Mutating a minibinder against a tetratricopeptide repeat-containing protein

The target was a tetratricopeptide repeat-containing protein from Enterobacterales.

Target sequence: MPGLNPLIISKINEANNLYKDGDIDGAVKSYITILDELDEAPGGRYKSTEARLIVMSLYKIYFSREDFLLAKKWAEEAFKFDVPERATSELINLGAAHLKLGEFNEAYECFLKAYEKGNQRAFREEDPVNRHGFNRHLRVI

Starting binder sequence: MTKEEIKEKLKEILKYIEENYDSLMELLKGPDGGMALSPLFDEVSAVADEAEEVDDLTEEEKEVVEYLKEFATGSIDALEKIKKILEK

Every structure and binding change described here was predicted by computation, and none was observed in an experiment.

Round 1. We began with Glu50Asp, in the binder's second helix, where glutamate formed a salt bridge with target Arg86. Predicted affinity rose, and this variant became the template, the design on which further mutations were made. Aspartate kept the bridge, while binder Met1 left Arg86. The shorter side chain may have held the same charge pair with less flexibility to give up.

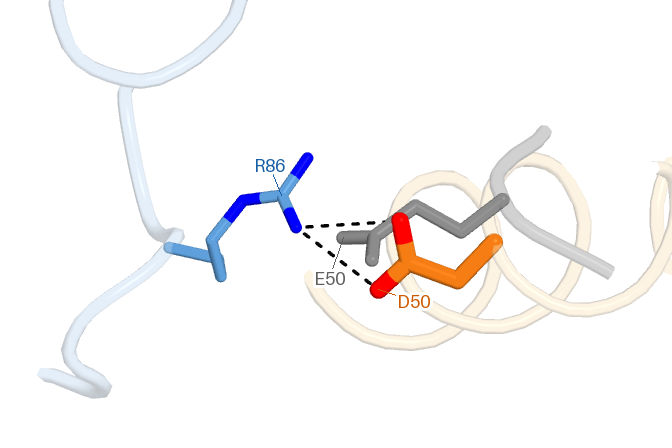
Glu50Asp beside target Arg86, with the old side chain in gray, the new one in orange and the target in blue. Only one of the repeated predictions is pictured each time, with dashes for its possible hydrogen bonds; the description keeps to bonds found in a majority of the models.

Round 2. Asn20Ile+Asp42Gln+Glu43Leu spanned two helices. Asn20 had hydrogen-bonded to the backbone of target Leu4, Asp42 had bonded to target Thr88, Ser89 and Arg121, and Glu43 had rested on target Pro84. In the model, the combination heavily disfavored complex formation. The binder could no longer be placed reliably. Disruption of the Asp42 network was a plausible cause, though no mutation was isolated.

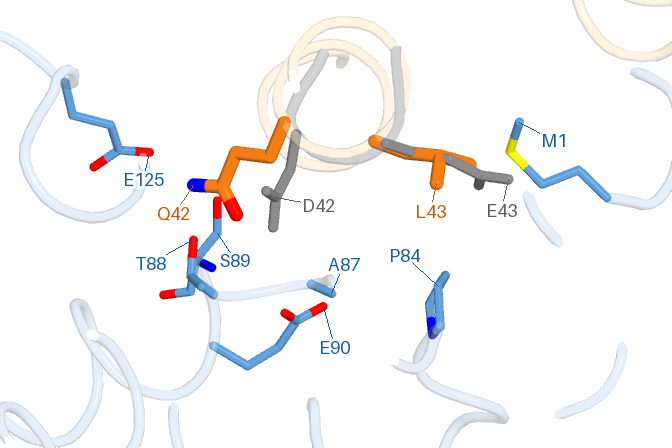
Asp42Gln+Glu43Leu overlaid on the template's pose, near target Pro84, Thr88 and Ser89.

Round 3. Asp32Glu lengthened a residue in the loop between the first two helices, which lay against target Asn16. The modelled effect was unfavorable. Glutamate also reached target Tyr19, while binder Asp42 switched its salt bridge from target Arg121 to Arg124. These contacts offered no clear explanation.

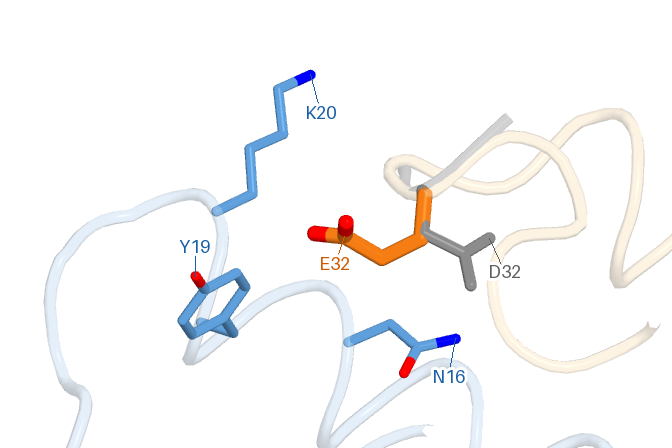
Asp32Glu with target Asn16, Tyr19 and Lys20.

Round 4. In the same loop, Gly30Lys replaced a glycine that only grazed target Asn13. This variant was predicted to bind far less strongly. Lysine lay against target Asn13 and hydrogen-bonded to Asn17, but binder Pro31 lost its hold on target Asn16 and Asn17. A long, charged side chain may have unseated the loop.

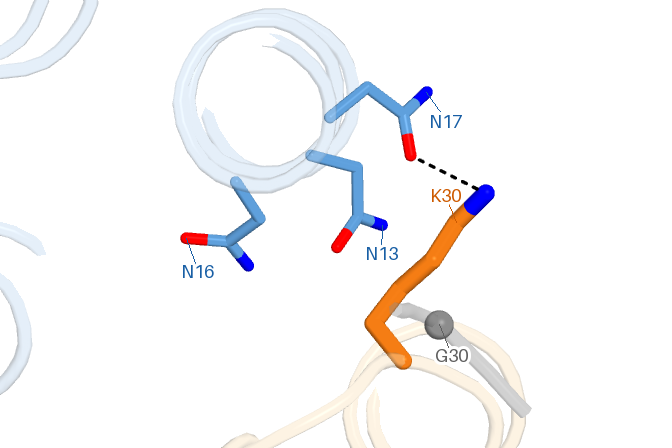
Gly30Lys with target Asn13, Asn16 and Asn17.

Round 5. Asp49Tyr put an aromatic ring in the second helix, where aspartate had paired with target Arg124. Predicted affinity fell. Tyrosine leaned on target Arg121, and the binder shifted position. The new packing apparently could not replace a salt bridge in this arginine-rich patch.

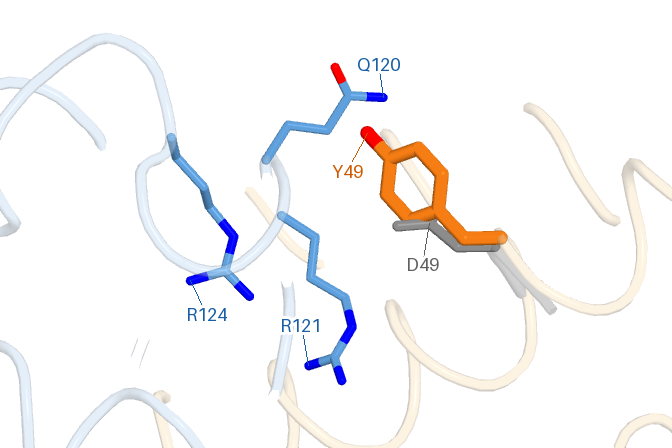
Asp49Tyr with target Gln120, Arg121 and Arg124.

Round 6. Glu43Lys reversed the charge of the second-helix residue touching target Pro84. It was predicted to disfavor complex formation strongly, and no dependable binding arrangement emerged. Repulsion from the target's arginines was conceivable, but without contacts to inspect, charge alone could not be blamed.

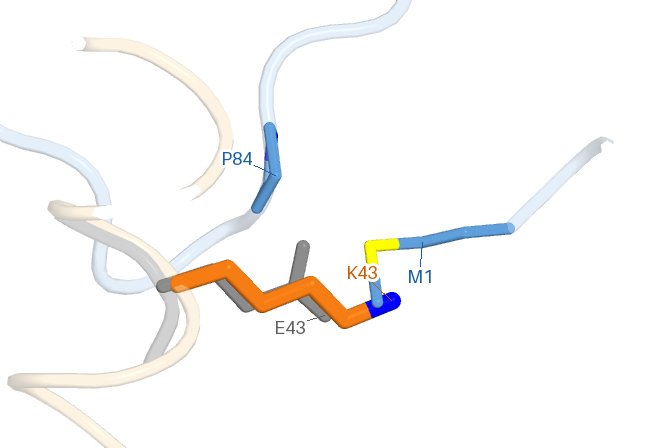
Glu43Lys with target Met1 and Pro84.

Round 7. Next came Glu26Asp+Leu27Trp+Asp42Glu. In the first helix, Glu26 and Leu27 had covered target Ile9, while in the second, Asp42 had held target Thr88, Ser89 and Arg121. Against this target, the set was computed to be highly unfavorable, leaving the binder's placement uncertain. Tryptophan might have crowded Ile9, or glutamate might have overshot the hydrogen bonds made by aspartate.

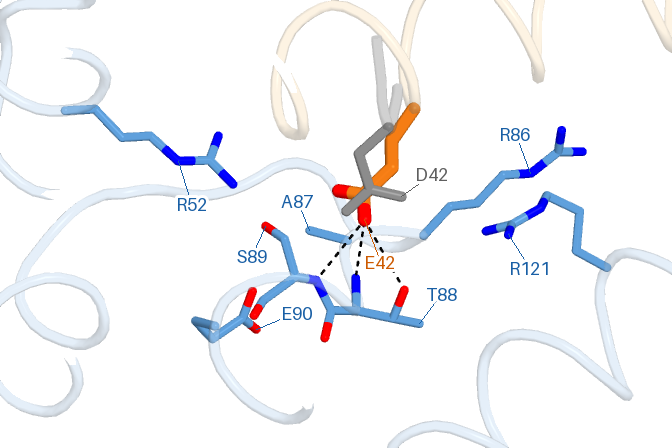
Asp42Glu among target Thr88, Ser89, Glu90 and Arg121.

Round 8. Ser23Gln extended a first-helix residue that touched target Leu4 and Ile9. The variant was predicted to bind more strongly, and it became the template. Glutamine kept both contacts, reached target Pro6 and hydrogen-bonded to the Leu4 backbone. Its length seemed to let it cover more of this nonpolar patch.

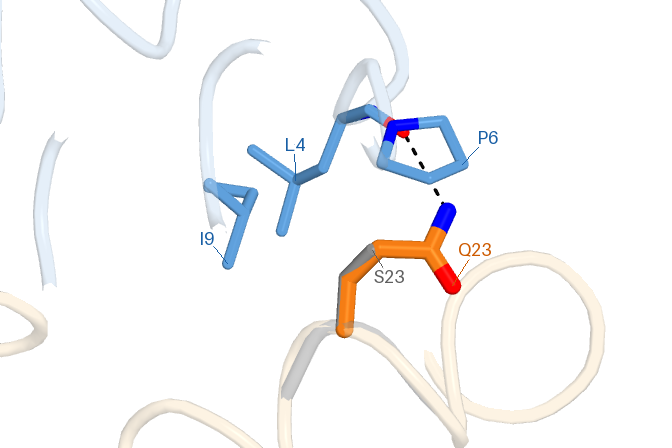
Ser23Gln with target Leu4, Pro6 and Ile9.

Round 9. Asp32Asn removed the charge from the loop residue beside target Asn16. The result was a loss of predicted affinity. Asparagine added a hydrogen bond to Asn16, but binder Asp49 lost its salt bridge with target Arg124. That distant loss may have outweighed the local gain.

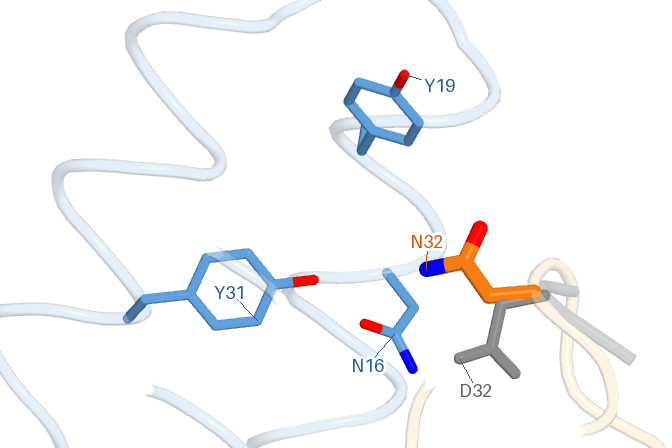
Asp32Asn with target Asn16, Tyr19 and Tyr31.

Round 10. Tyr16Asn+Ser45Gly+Asp50Pro altered the first two helices. Tyr16 had covered target Met1, Pro2 and Gly3, Ser45 had hydrogen-bonded to target Arg124, and Asp50 had paired with target Arg86. Together the mutations were computed to hinder complex formation severely. All three new residues made little or no contact, the binder moved, and its bonds to the target's Leu4 backbone vanished. Glycine and proline tend to destabilize helices, which may have compounded the lost contacts.

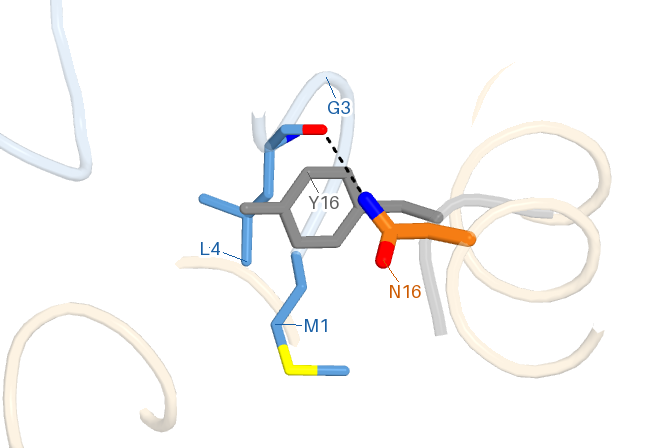
Tyr16Asn near target Met1, Gly3 and Leu4, with the template overlaid on the variant's pose.

Round 11. Tyr16Ser changed that tyrosine alone, removing a ring that covered the target's first three residues and hydrogen-bonded to its Pro2 backbone. The model showed essentially no effect, and the template stayed. Serine touched target Met1 and bonded to its backbone instead, suggesting that the ring was dispensable.

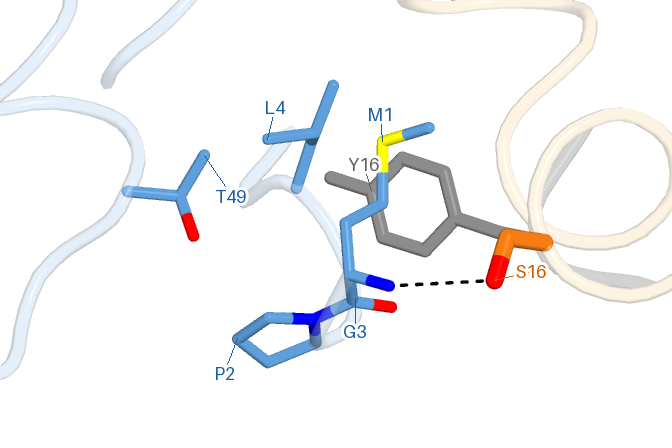
Tyr16Ser with target Met1, Pro2 and Gly3.

Round 12. Glu26Met replaced a first-helix residue that lay on target Ile9 and used its own backbone to hydrogen-bond with target Asn13. The variant was predicted to bind less strongly. Methionine touched both partners but lacked the bond, and several contacts rearranged elsewhere. No single change clearly accounted for the decline.

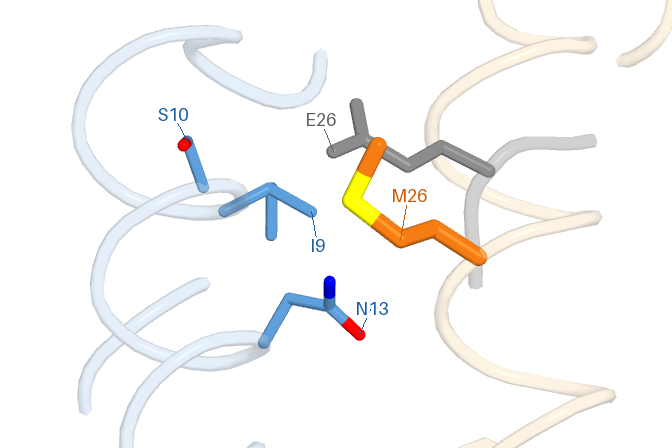
Glu26Met with target Ile9, Ser10 and Asn13.

Round 13. Gly30Ser+Ala36Gln+Leu40Ile involved the loop and second helix. Gly30 had only brushed target Asn13, Ala36 had scarcely reached target Leu53 and Ser57, and Leu40 had touched target Met1. Predicted affinity increased, and all three mutations entered the template. Ser30 hydrogen-bonded to target Asn16. Gln36 bonded to target Asn16 and Ser57 while lying on Leu53, and Ile40 contacted target Met1, Thr49 and Leu53. The set seemed to fill an underused area with matching polar and nonpolar groups, although the credit could not be divided.

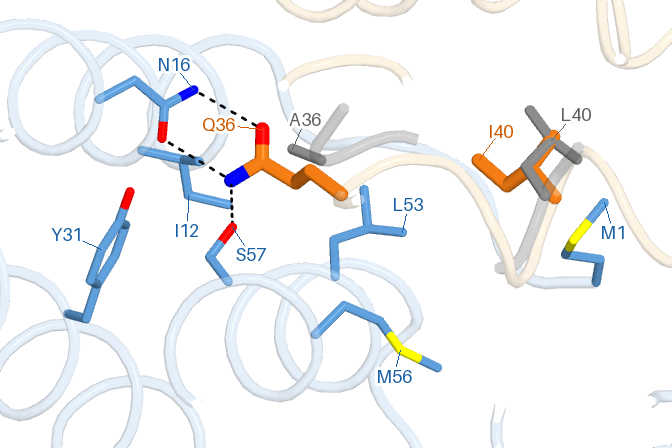
Ala36Gln+Leu40Ile with target Met1, Asn16, Leu53 and Ser57.

Round 14. Leu37Tyr+Glu43Gln+Thr73Arg extended into the third helix. Leu37 had skimmed target Leu53, Glu43 had rested on target Met1, and Thr73 had just reached target Glu125. As modelled, the trio disfavored complex formation by a wide margin. Tyr37 made only glancing contacts, Gln43 stayed on Met1, and Arg73 sat near target Arg124. Repulsion between the arginines may have contributed, as may the separation of binder Gln36 from target Leu53.

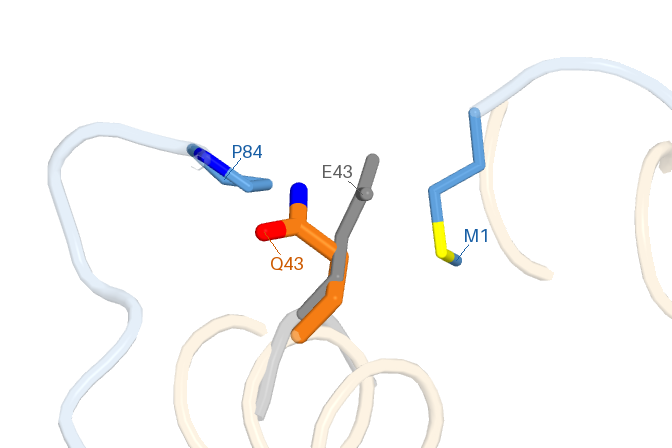
Glu43Gln with target Met1 and Pro84.

Round 15. In Ile13Glu+Phe41Leu+Glu43Arg, the old residues had made modest contacts: first-helix Ile13 grazed target Met1, second-helix Phe41 grazed target Arg124, and Glu43 lay against target Met1. The computed effect was about neutral, so the template was kept. Glu13 and Leu41 found no lasting partner, while Arg43 remained on Met1. Position 43 therefore seemed able to carry a positive charge in this setting, despite the earlier lysine result.

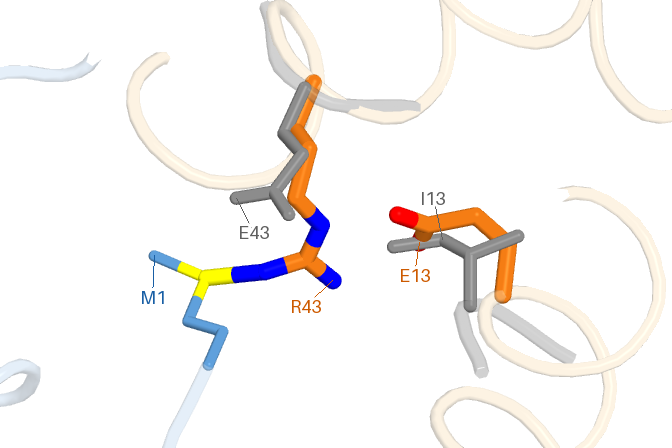
Ile13Glu+Glu43Arg with target Met1.

Round 16. Asp32Met revisited the loop aspartate, which by now formed a salt bridge with target Lys60. The variant was predicted to bind about as strongly and was not carried forward. Methionine spread across target Asn16, Tyr19, Ser57, Lys60 and Ile61. The broader packing may have offset the missing charge pair.

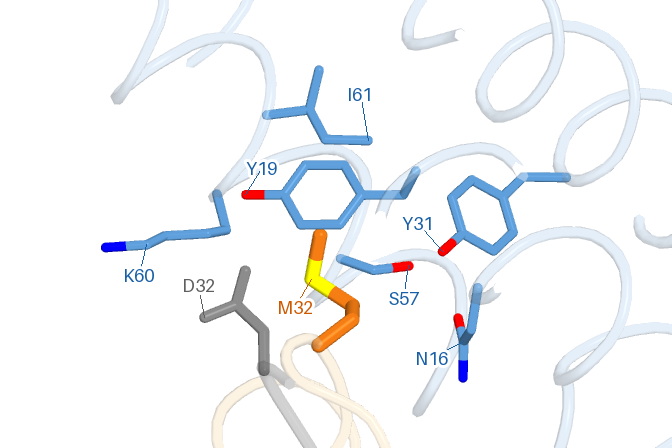
Asp32Met with target Asn16, Tyr19, Ser57, Lys60 and Ile61.

Round 17. Asn20Asp+Glu43Met+Ala72Arg placed one mutation in each of three helices. Asn20 had bonded to the target's Leu4 backbone, Glu43 had touched target Met1, and the Ala72 backbone had bonded to target Arg124. Predicted affinity dropped. Asp20 preserved its contacts, Met43 had no stable partner, and Arg72 approached target Arg121. Like charges were again a possible cause, alongside lost contacts with the target's N-terminus.

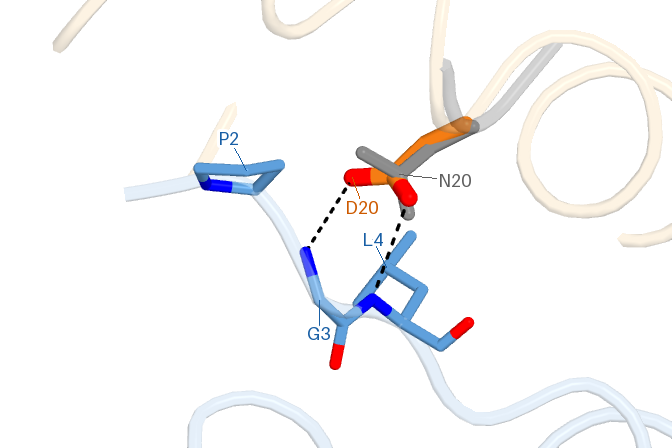
Asn20Asp with target Pro2, Gly3 and Leu4.

The best design overall came from round 13 and carried Ser23Gln+Gly30Ser+Ala36Gln+Leu40Ile+Glu50Asp. It was predicted to bind far better than the starting design, with a confidently modelled interface.

Final binder sequence: MTKEEIKEKLKEILKYIEENYDQLMELLKSPDGGMQLSPIFDEVSAVADDAEEVDDLTEEEKEVVEYLKEFATGSIDALEKIKKILEK

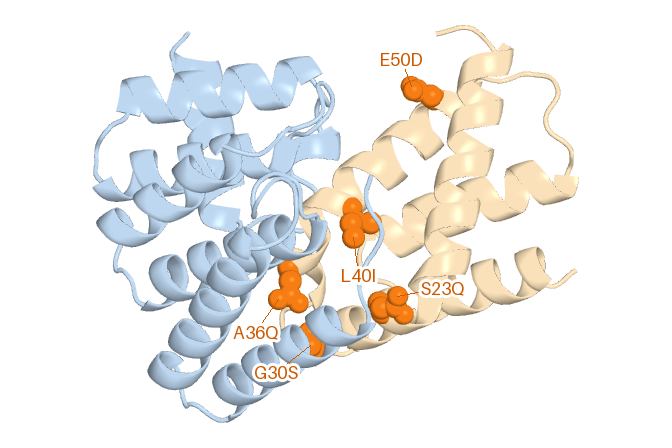
The whole final complex, with the target in pale blue, the binder in pale orange and the mutated side chains as orange spheres.

What did this target want from a binder? The predictions favored acidic side chains facing its Arg86, Arg121 and Arg124, supplied by aspartates at binder positions 42, 49 and 50. Asp42 also hydrogen-bonded to target Thr88 and Ser89, though it was never mutated alone. Along the first helix, they favored glutamine at 23 over target Leu4, Pro6 and Ile9, with binder Asn20, Leu24, Glu26 and Leu27 retained around it. In the middle, they favored a small polar Ser30, a longer polar Gln36 and a branched nonpolar Ile40 as a set, against target Asn16, Ser57 and Leu53.

The binder tolerated serine at 16 and methionine at 32 without predicted gain. The predictions argued against lysine at 30 or 43, methionine at 26, glutamate or asparagine at 32, and tyrosine at 49. More tentatively, since these came in combinations, they also discouraged replacing Asp42, putting glycine at 45 or proline at 50, and placing arginine at 72 or 73, opposite the target's own arginines.